# A nanobody against a 3D domain-containing protein from Candidatus Liptonbacteria

Target sequence: MPRAGRVSVAERYVTITAYSSTPEETDDTPFITASGTHVREGVVAANFLPLGTAVKIPELYGDRLFVVEDRMHERNSDKLDIWMPTKAEAKQFGRQTARIVVIR

Starting nanobody, numbered sequentially along its chain: QVQLQESGGGLVQAGGSLRLSCAASGSTISDYNTGWYRQAPGKQRELLASIYIGGGTKYADSVKDRFTISRDNAKNTVYLQINSLKPEDTAVYYCNSWLGIRSSSEDRYWGQGTQVTVSS

Here is the predicted structure of the unmutated complex.
Amino acid sequence: MPRAGRVSVAERYVTITAYSSTPEETDDTPFITASGTHVREGVVAANFLPLGTAVKIPELYGDRLFVVEDRMHERNSDKLDIWMPTKAEAKQFGRQTARIVVIR
Amino acid sequence: QVQLQESGGGLVQAGGSLRLSCAASGSTISDYNTGWYRQAPGKQRELLASIYIGGGTKYADSVKDRFTISRDNAKNTVYLQINSLKPEDTAVYYCNSWLGIRSSSEDRYWGQGTQVTVSS
Repeated sequence: MPRAGRVSVAERYVTITAYSSTPEETDDTPFITASGTHVREGVVAANFLPLGTAVKIPELYGDRLFVVEDRMHERNSDKLDIWMPTKAEAKQFGRQTARIVVIR
Repeated sequence: QVQLQESGGGLVQAGGSLRLSCAASGSTISDYNTGWYRQAPGKQRELLASIYIGGGTKYADSVKDRFTISRDNAKNTVYLQINSLKPEDTAVYYCNSWLGIRSSSEDRYWGQGTQVTVSS
């Protein structure tokens, strides 16, 4: 695996939550991200990473790739929010703290 | 927090055009998604156009051929160009900014509105 001699892969410990985009949970634009894309599995929201940044959450999802396509309210600027298809899935995920690995 | 002020409304004859402005202060407008809405008396608020942080735009089908949303970062302002105006376009026009999908009503930032009145 490559290491600090070429490209540094940023890792950080963050609070992770989940959200869905049913009309009951959002206003006016429930399916369009801050990037202008349609939500789908693999989308995350975060404020501390550029839009388009890819991350992994190895402890929770192994090698699955997530992409920062959405933003959160400023009060949540230290968190990562995983989009999920249903409110039930998001609620079951709850709130967890885990290491993320920035890919790019 | 971002504060928004609309301008550019007024009385215009049918077939005319206006450019509405949504000037932002307190924050950088390009850090927010911004939408233009309108509301006529007794009707529901209607989303017309959005410009996203990433630069993409979306339009309601009812206006997509006549309205254009744009952003000028140097002036910290979002515009709505409204062409071929009809009497049914008469309404108060509002801009609104938000950060992401999970923005509820309380997490959106509204201007006070600008009146557009279209005479026949």

All structures and changes in binding described here were predicted, not measured.

## The loops around target Ala34

The first variant changed the binder's glycine 56 to isoleucine in CDR2 and isoleucine 101 to alanine in CDR3. Gly56 had no stable contact, while Ile101 packed against target Tyr19, Ser21, Pro30 to Thr33 and Val39, with a backbone hydrogen bond to Asp70. Following these substitutions, predicted binding was enhanced, and the variant became the incumbent, the best design so far. The pose shifted: Ile56 grazed target Ser35 and Gly36, and the Ala101 backbone bonded to Ser21 and Asp70. A smaller residue may have let CDR3 settle better, although neither substitution was tested alone.

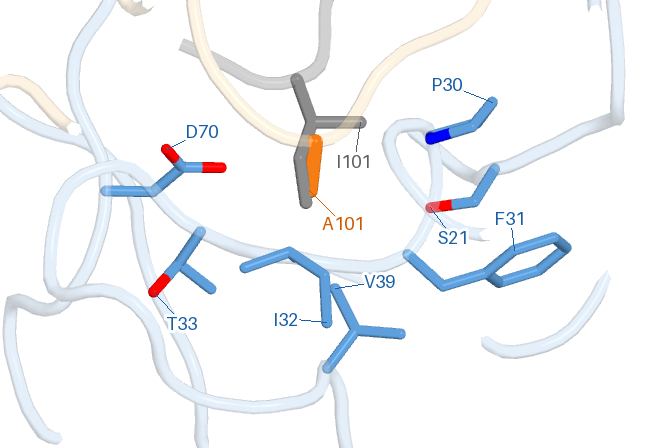
Isoleucine 101 to alanine near target Ser21, Phe31, Thr33 and Asp70, with the old side chain gray, the new one orange and target residues blue. These views use one predicted model apiece and draw its polar contacts as dashes; the discussion ignores those that don't recur across predictions.

Next came asparagine 33 to proline in CDR1, where the asparagine only brushed target Ala34. Versus the incumbent, this variant was probably the stronger binder, and it took over, carrying all three substitutions forward. Pro33 packed on Ala34, and the binder's Arg102 gained a backbone hydrogen bond to target Asp70. The rigid, nonpolar ring plausibly suited the alanine and steadied the loop.

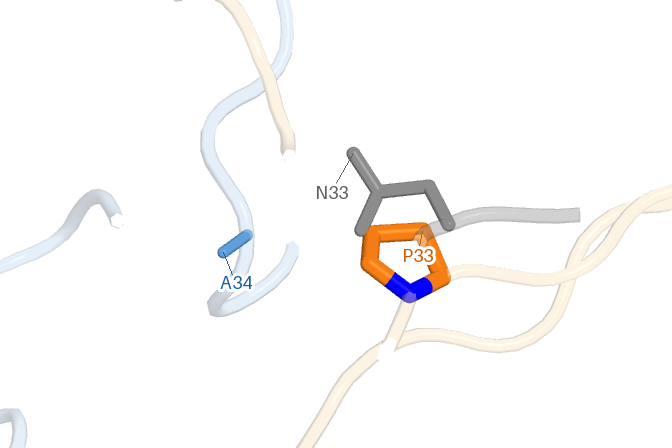
Asparagine 33 to proline beside target Ala34.

Isoleucine 53 to threonine altered a CDR2 residue that packed on target Ala34 and Leu51 and shared a backbone hydrogen bond with Ala34. Against the incumbent, threonine likely lost heavily on binding. It added a hydrogen bond to the Ala34 backbone but stopped packing on that residue, suggesting that nonpolar bulk was worth more here.

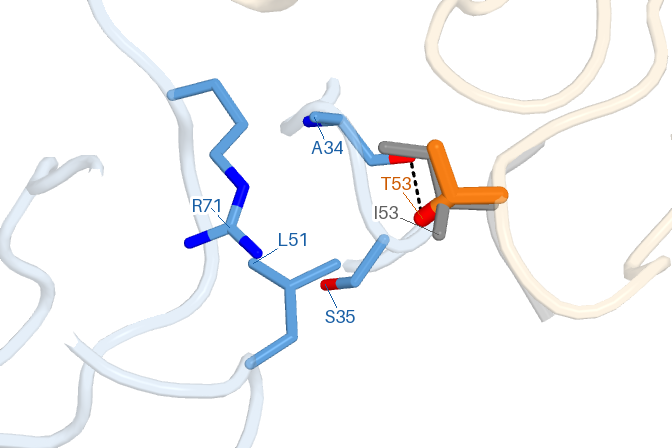
Isoleucine 53 to threonine near target Ala34 and Leu51.

## CDR3 beside target Asp70

Glycine 100 to valine added a side chain where CDR3 lightly touched target Thr29, Ile32 to Ala34 and Asp70. The variant probably bound much less strongly. Val100 packed on target His73 in a shifted pose, and the binder's Ala101 and Arg102 lost their backbone bonds to target Ile32 and Asp70. The loop apparently needed glycine's small size or flexibility.

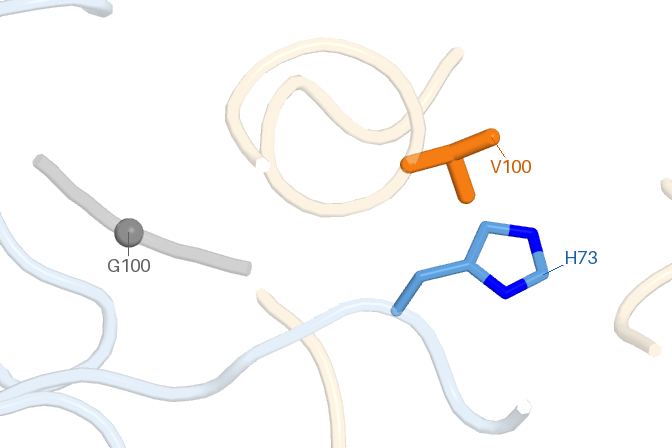
Glycine 100 to valine, overlaid on the new pose, near target His73.

The same lightly contacting position was then changed from glycine 100 to lysine. Following this substitution, predicted binding was sharply reduced. Lys100 packed on target Tyr19 and Arg71 and formed a salt bridge with Asp81, but the backbone bonds from Ala101 to target Ile32 and Arg102 to target Asp70 disappeared again. The new contacts seemingly could not repay that loss.

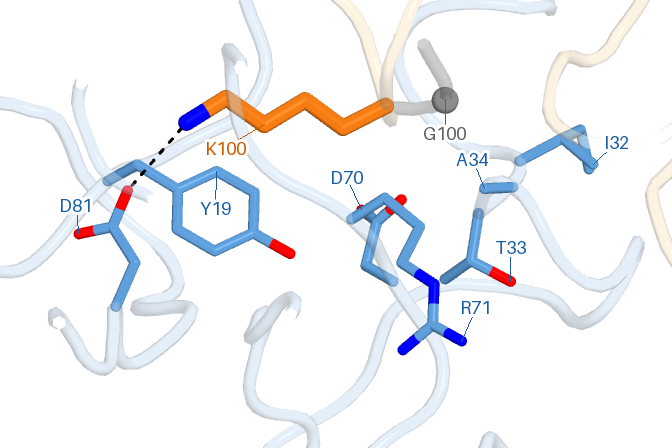
Glycine 100 to lysine near target Tyr19, Arg71 and Asp81.

## CDR2 and CDR3 together

Isoleucine 53 to leucine was paired with isoleucine 56 to valine. The former residue lay against target Ala34 and Leu51, and the latter skimmed Ser35. Versus the incumbent, the variant was probably an equally good binder, and it was not adopted. Leu53 reproduced isoleucine's contacts and Val56 stayed peripheral, consistent with conservative hydrophobic exchanges.

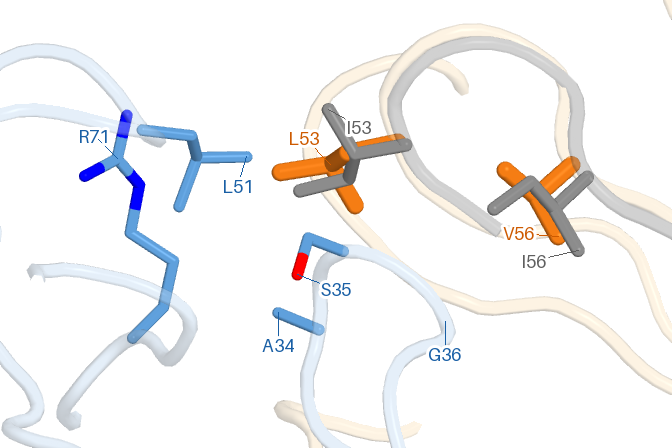
Isoleucine 53 to leucine and isoleucine 56 to valine near target Ala34, Ser35, Gly36 and Leu51.

Alanine 101 to methionine came with arginine 108 to glycine, both in CDR3. Ala101 made backbone bonds to target Ile32 and Asp70, and Arg108 hydrogen-bonded to Thr29 in a target helix. Against the incumbent, the pair likely lost by a wide margin. The pose moved, and neither new residue held a contact. Crowding at 101 or the missing arginine could have been responsible.

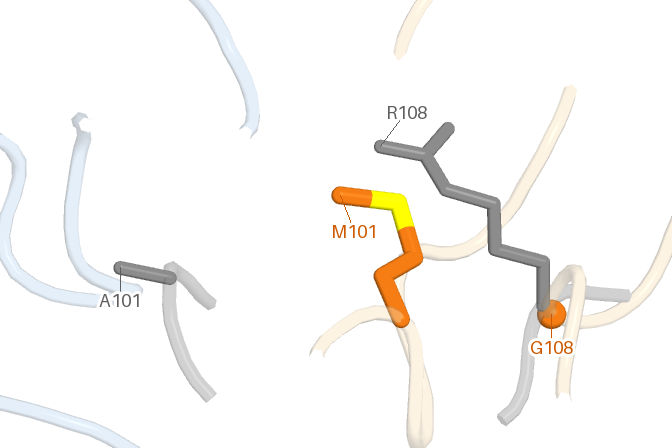
Alanine 101 to methionine and arginine 108 to glycine, overlaid on the new pose.

Tyrosine 52 to asparagine was combined with alanine 101 to tyrosine. Tyr52, in CDR2, covered target Ile32 and Ala34 to Gly36, while Ala101 held its backbone bonds. This variant probably bound far less strongly. No reliable pose emerged, so lost packing at 52 could not be separated from excess bulk at 101.

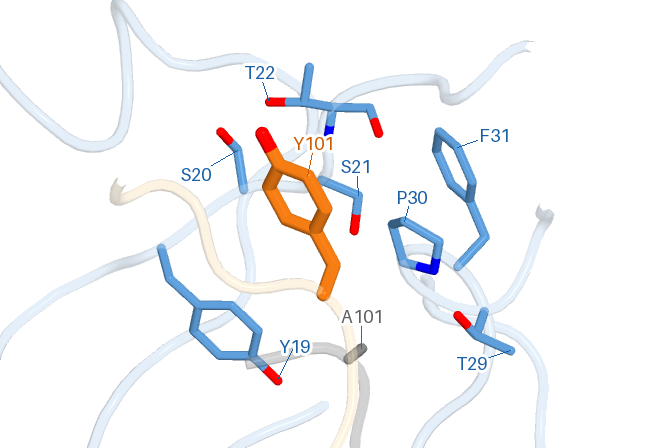
Alanine 101 to tyrosine, overlaid on the earlier pose, near target Tyr19, Ser21, Pro30 and Phe31.

Tyrosine 52 to aspartate alone replaced the ring lying across that target loop. Following the substitution, predicted binding was greatly reduced. The complex could not be modelled with confidence, but a short, charged side chain would be expected to cover this uncharged surface poorly.

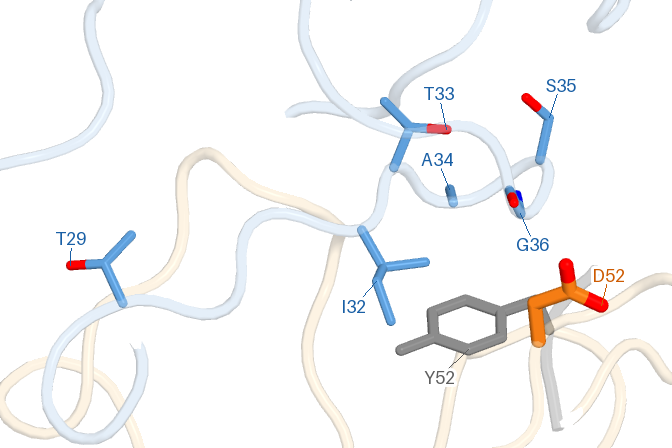
Tyrosine 52 to aspartate near target Ile32 and Ala34 to Gly36.

Leucine 99 to alanine accompanied alanine 101 to valine. Leu99 packed on target His73, and Ala101 bonded to Ile32 and Asp70. Versus the incumbent, this was probably a much weaker binder. Ala99 scarcely reached His73, while Val101 packed on target Tyr19 and Met72 without alanine's backbone bonds. Either loss may have mattered.

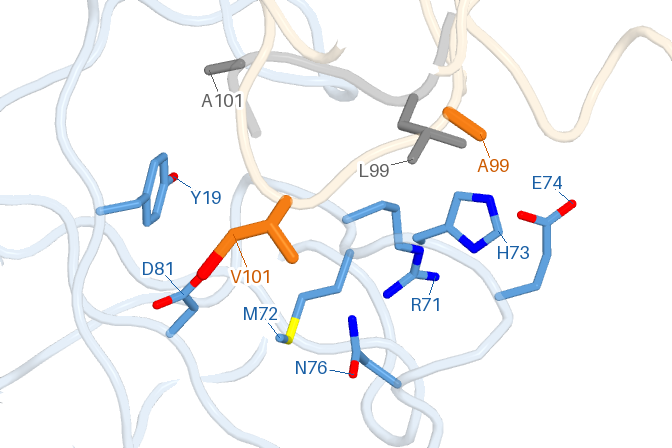
Leucine 99 to alanine and alanine 101 to valine, overlaid on the new pose, near target Tyr19, Met72 and His73.

## CDR2 along target Ile32 to Gly36

Tyrosine 52 to isoleucine and isoleucine 53 to tyrosine exchanged neighbours that together covered target Ile32, Ala34 to Gly36 and Leu51. Against the incumbent, the exchange likely lost badly on binding. Its pose was uncertain, but since composition was unchanged, the placement of each shape presumably mattered.

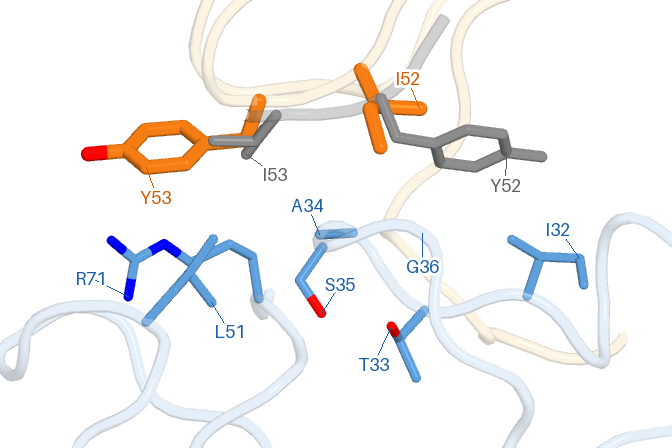
Tyrosine 52 to isoleucine and isoleucine 53 to tyrosine near target Ile32, Ala34 and Leu51.

Lysine 58 to isoleucine changed a CDR2 residue that packed on target Ile32 and Gly36 and hydrogen-bonded to the Gly36 backbone. The variant probably bound much less strongly. No dependable pose was found; isoleucine may have lacked both lysine's reach and its hydrogen-bonding amine.

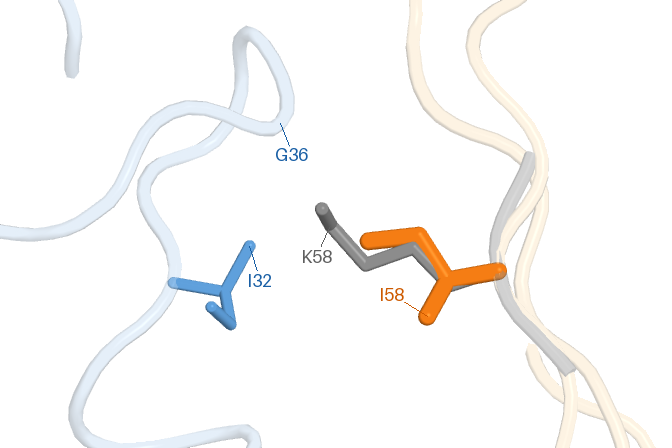
Lysine 58 to isoleucine, overlaid on the earlier pose, near target Ile32 and Gly36.

Isoleucine 56 to valine was then tested alone, at the glancing contact with target Ser35. Following this substitution, predicted binding was essentially unaltered, and Ile56 stayed. Val56 packed on target Gly36, apparently to little effect. The result also implied that Leu53 had been roughly neutral in the earlier pair.

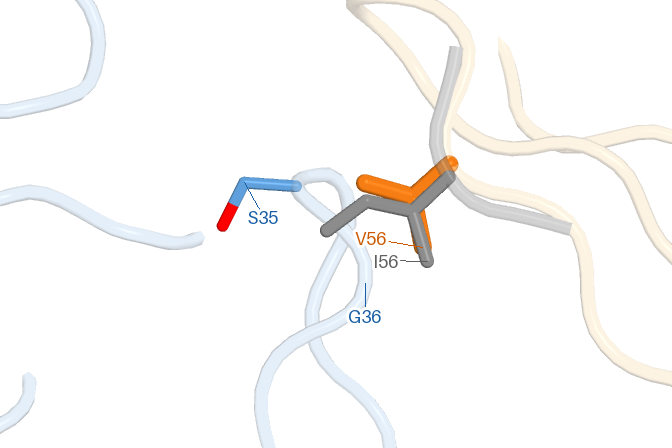
Isoleucine 56 to valine beside target Ser35 and Gly36.

Tyrosine 52 to leucine was joined with glycine 100 to tyrosine. Both original residues touched target Ile32 and Ala34, the glycine only faintly. Versus the incumbent, the variant was probably a far weaker binder. It could not be placed reliably, and either removing the ring at 52 or adding one at 100 might explain why.

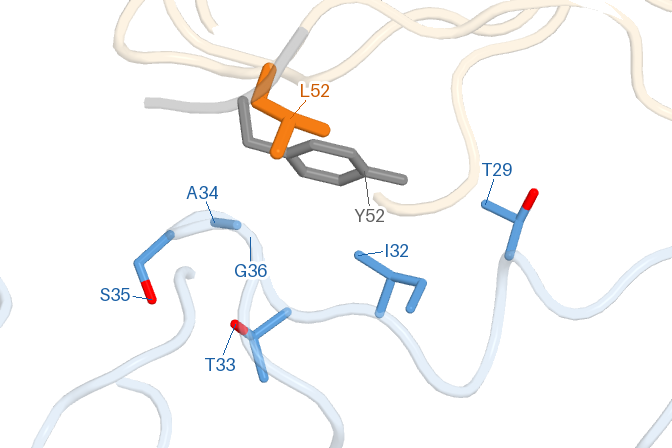
Tyrosine 52 to leucine near target Ile32 and Ala34 to Gly36.

Tyrosine 52 to arginine put a long, positive side chain in place of the ring over target Ile32 and Ala34 to Gly36. Against the incumbent, arginine likely lost heavily. The pose was again unresolved. Taken with aspartate, this suggested that neither charge could replace aromatic packing.

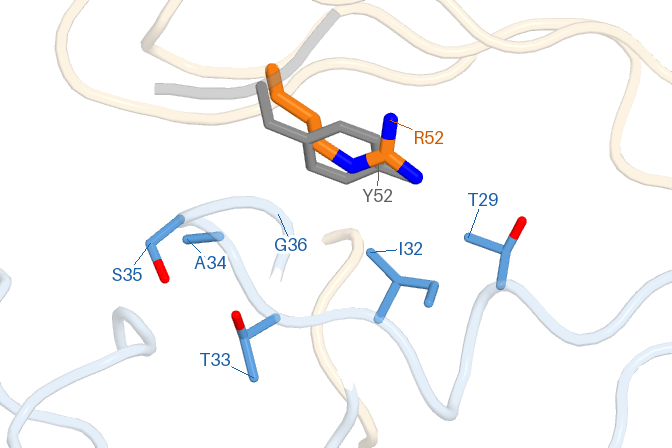
Tyrosine 52 to arginine near target Ile32 and Ala34 to Gly36.

## CDR3 and the contacts at target Ala34

Alanine 101 to phenylalanine was paired with arginine 102 to proline. Both original residues bonded to target Asp70 through their backbones, and Arg102 also packed on Tyr19 and formed a salt bridge with Asp81, both in target strands. The variant probably bound far less strongly. No trustworthy pose resulted. Proline lacks arginine's charge and backbone NH, and phenylalanine may have added crowding.

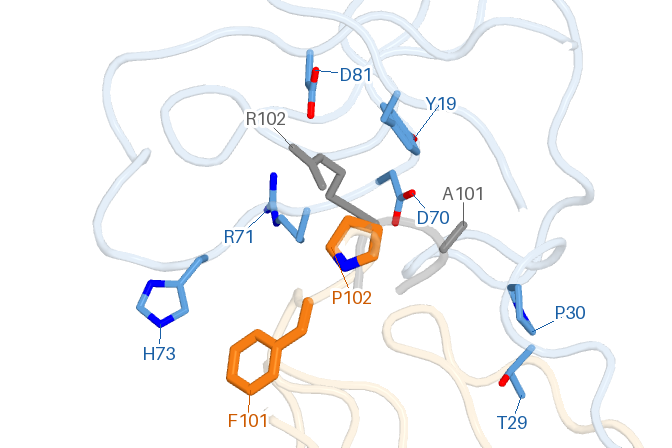
Alanine 101 to phenylalanine and arginine 102 to proline, overlaid on the earlier pose, near target Tyr19, Asp70 and Asp81.

Alanine 101 to tryptophan alone enlarged the residue bonded to target Ile32 and Asp70. Following this substitution, predicted binding was strongly reduced. The pose shifted, those bonds vanished, and Trp101 packed on target His73. New salt bridges from Arg102 to target Asp70 and Arg108 to target Asp27 did not compensate. Bulk had probably displaced the loop.

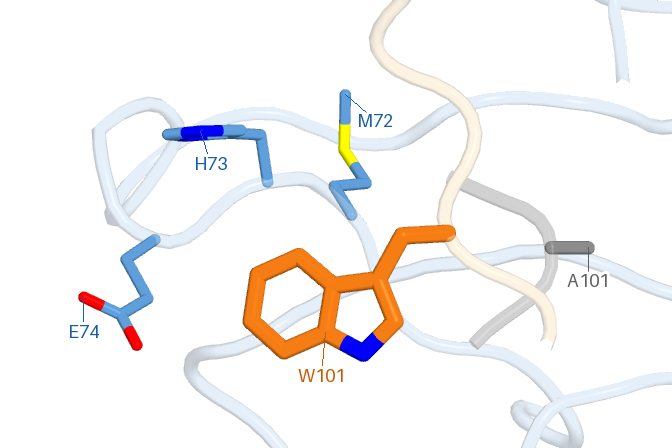
Alanine 101 to tryptophan, overlaid on the new pose, near target Met72, His73 and Glu74.

Proline 33 to glycine and isoleucine 53 to valine trimmed two residues packed on target Ala34, the second also touching Leu51. Versus the incumbent, this was probably a much weaker binder. Gly33 made no lasting contact, Val53 no longer packed on Leu51, and the binder's Tyr52 and Lys58 lost some packing. Together, the substitutions apparently loosened the whole patch.

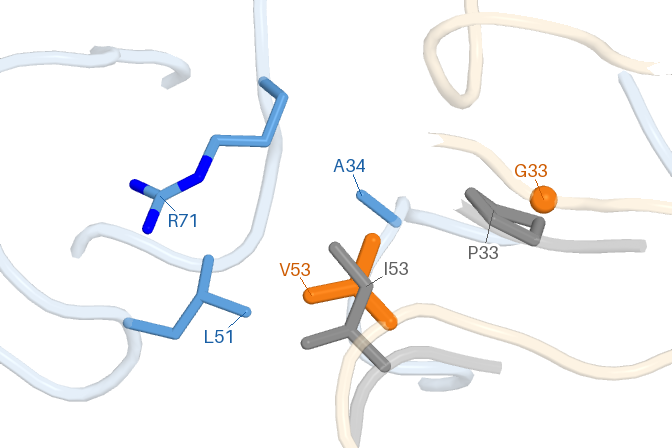
Proline 33 to glycine and isoleucine 53 to valine near target Ala34 and Leu51.

Tyrosine 52 to tryptophan was combined with isoleucine 53 to threonine, at the positions spanning target Ile32, Ala34 to Gly36 and Leu51. Against the incumbent, the pair likely lost by a large margin. Trp52 reached target Thr29 and Thr33 but left Ser35, while Thr53 kept isoleucine's contacts and added a hydrogen bond. These contacts did not explain the loss, and because threonine alone had fared poorly, tryptophan's own effect remained unknown.

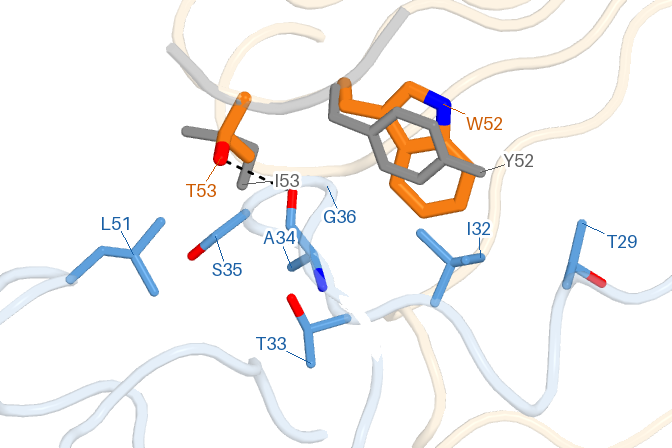
Tyrosine 52 to tryptophan and isoleucine 53 to threonine near target Thr29, Ile32 to Gly36 and Leu51.

## The interface as a whole

The best design carried Pro33, Ile56 and Ala101. It had a confidently modelled interface and was predicted to bind far better than the starting nanobody.

Final sequence: QVQLQESGGGLVQAGGSLRLSCAASGSTISDYPTGWYRQAPGKQRELLASIYIGGITKYADSVKDRFTISRDNAKNTVYLQINSLKPEDTAVYYCNSWLGARSSSEDRYWGQGTQVTVSS

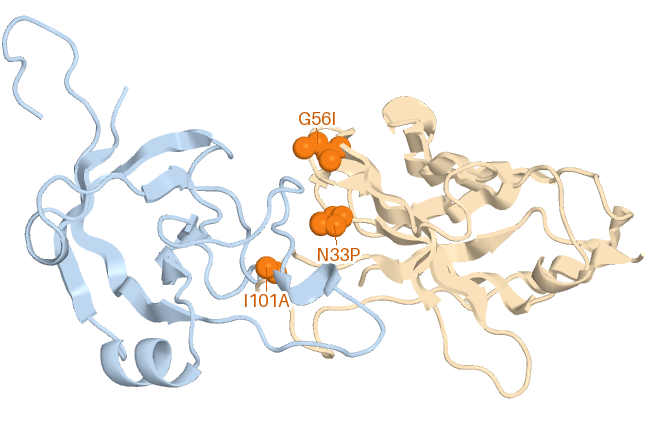
The final complex, with the target pale blue, the binder pale orange and side chains that differ from the start as orange spheres.

The predictions favored close coverage of the target loop from Ile32 to Gly36: proline at binder position 33, tyrosine at 52, isoleucine or leucine at 53, and lysine at 58. Position 56 accepted isoleucine or valine. In CDR3, they favored glycine at 100 and alanine at 101, apparently letting the backbone reach target Ile32 and Asp70. The binder's Leu99 against target His73, Arg102 against Tyr19 and Asp81, and Arg108 against Thr29 also seemed worth keeping, although none was tested alone.

The predictions disfavored charge at 52, threonine at 53, isoleucine at 58 and added bulk at 100 or 101. New side-chain contacts, even salt bridges, did not make up for losing the backbone hydrogen bonds of CDR3.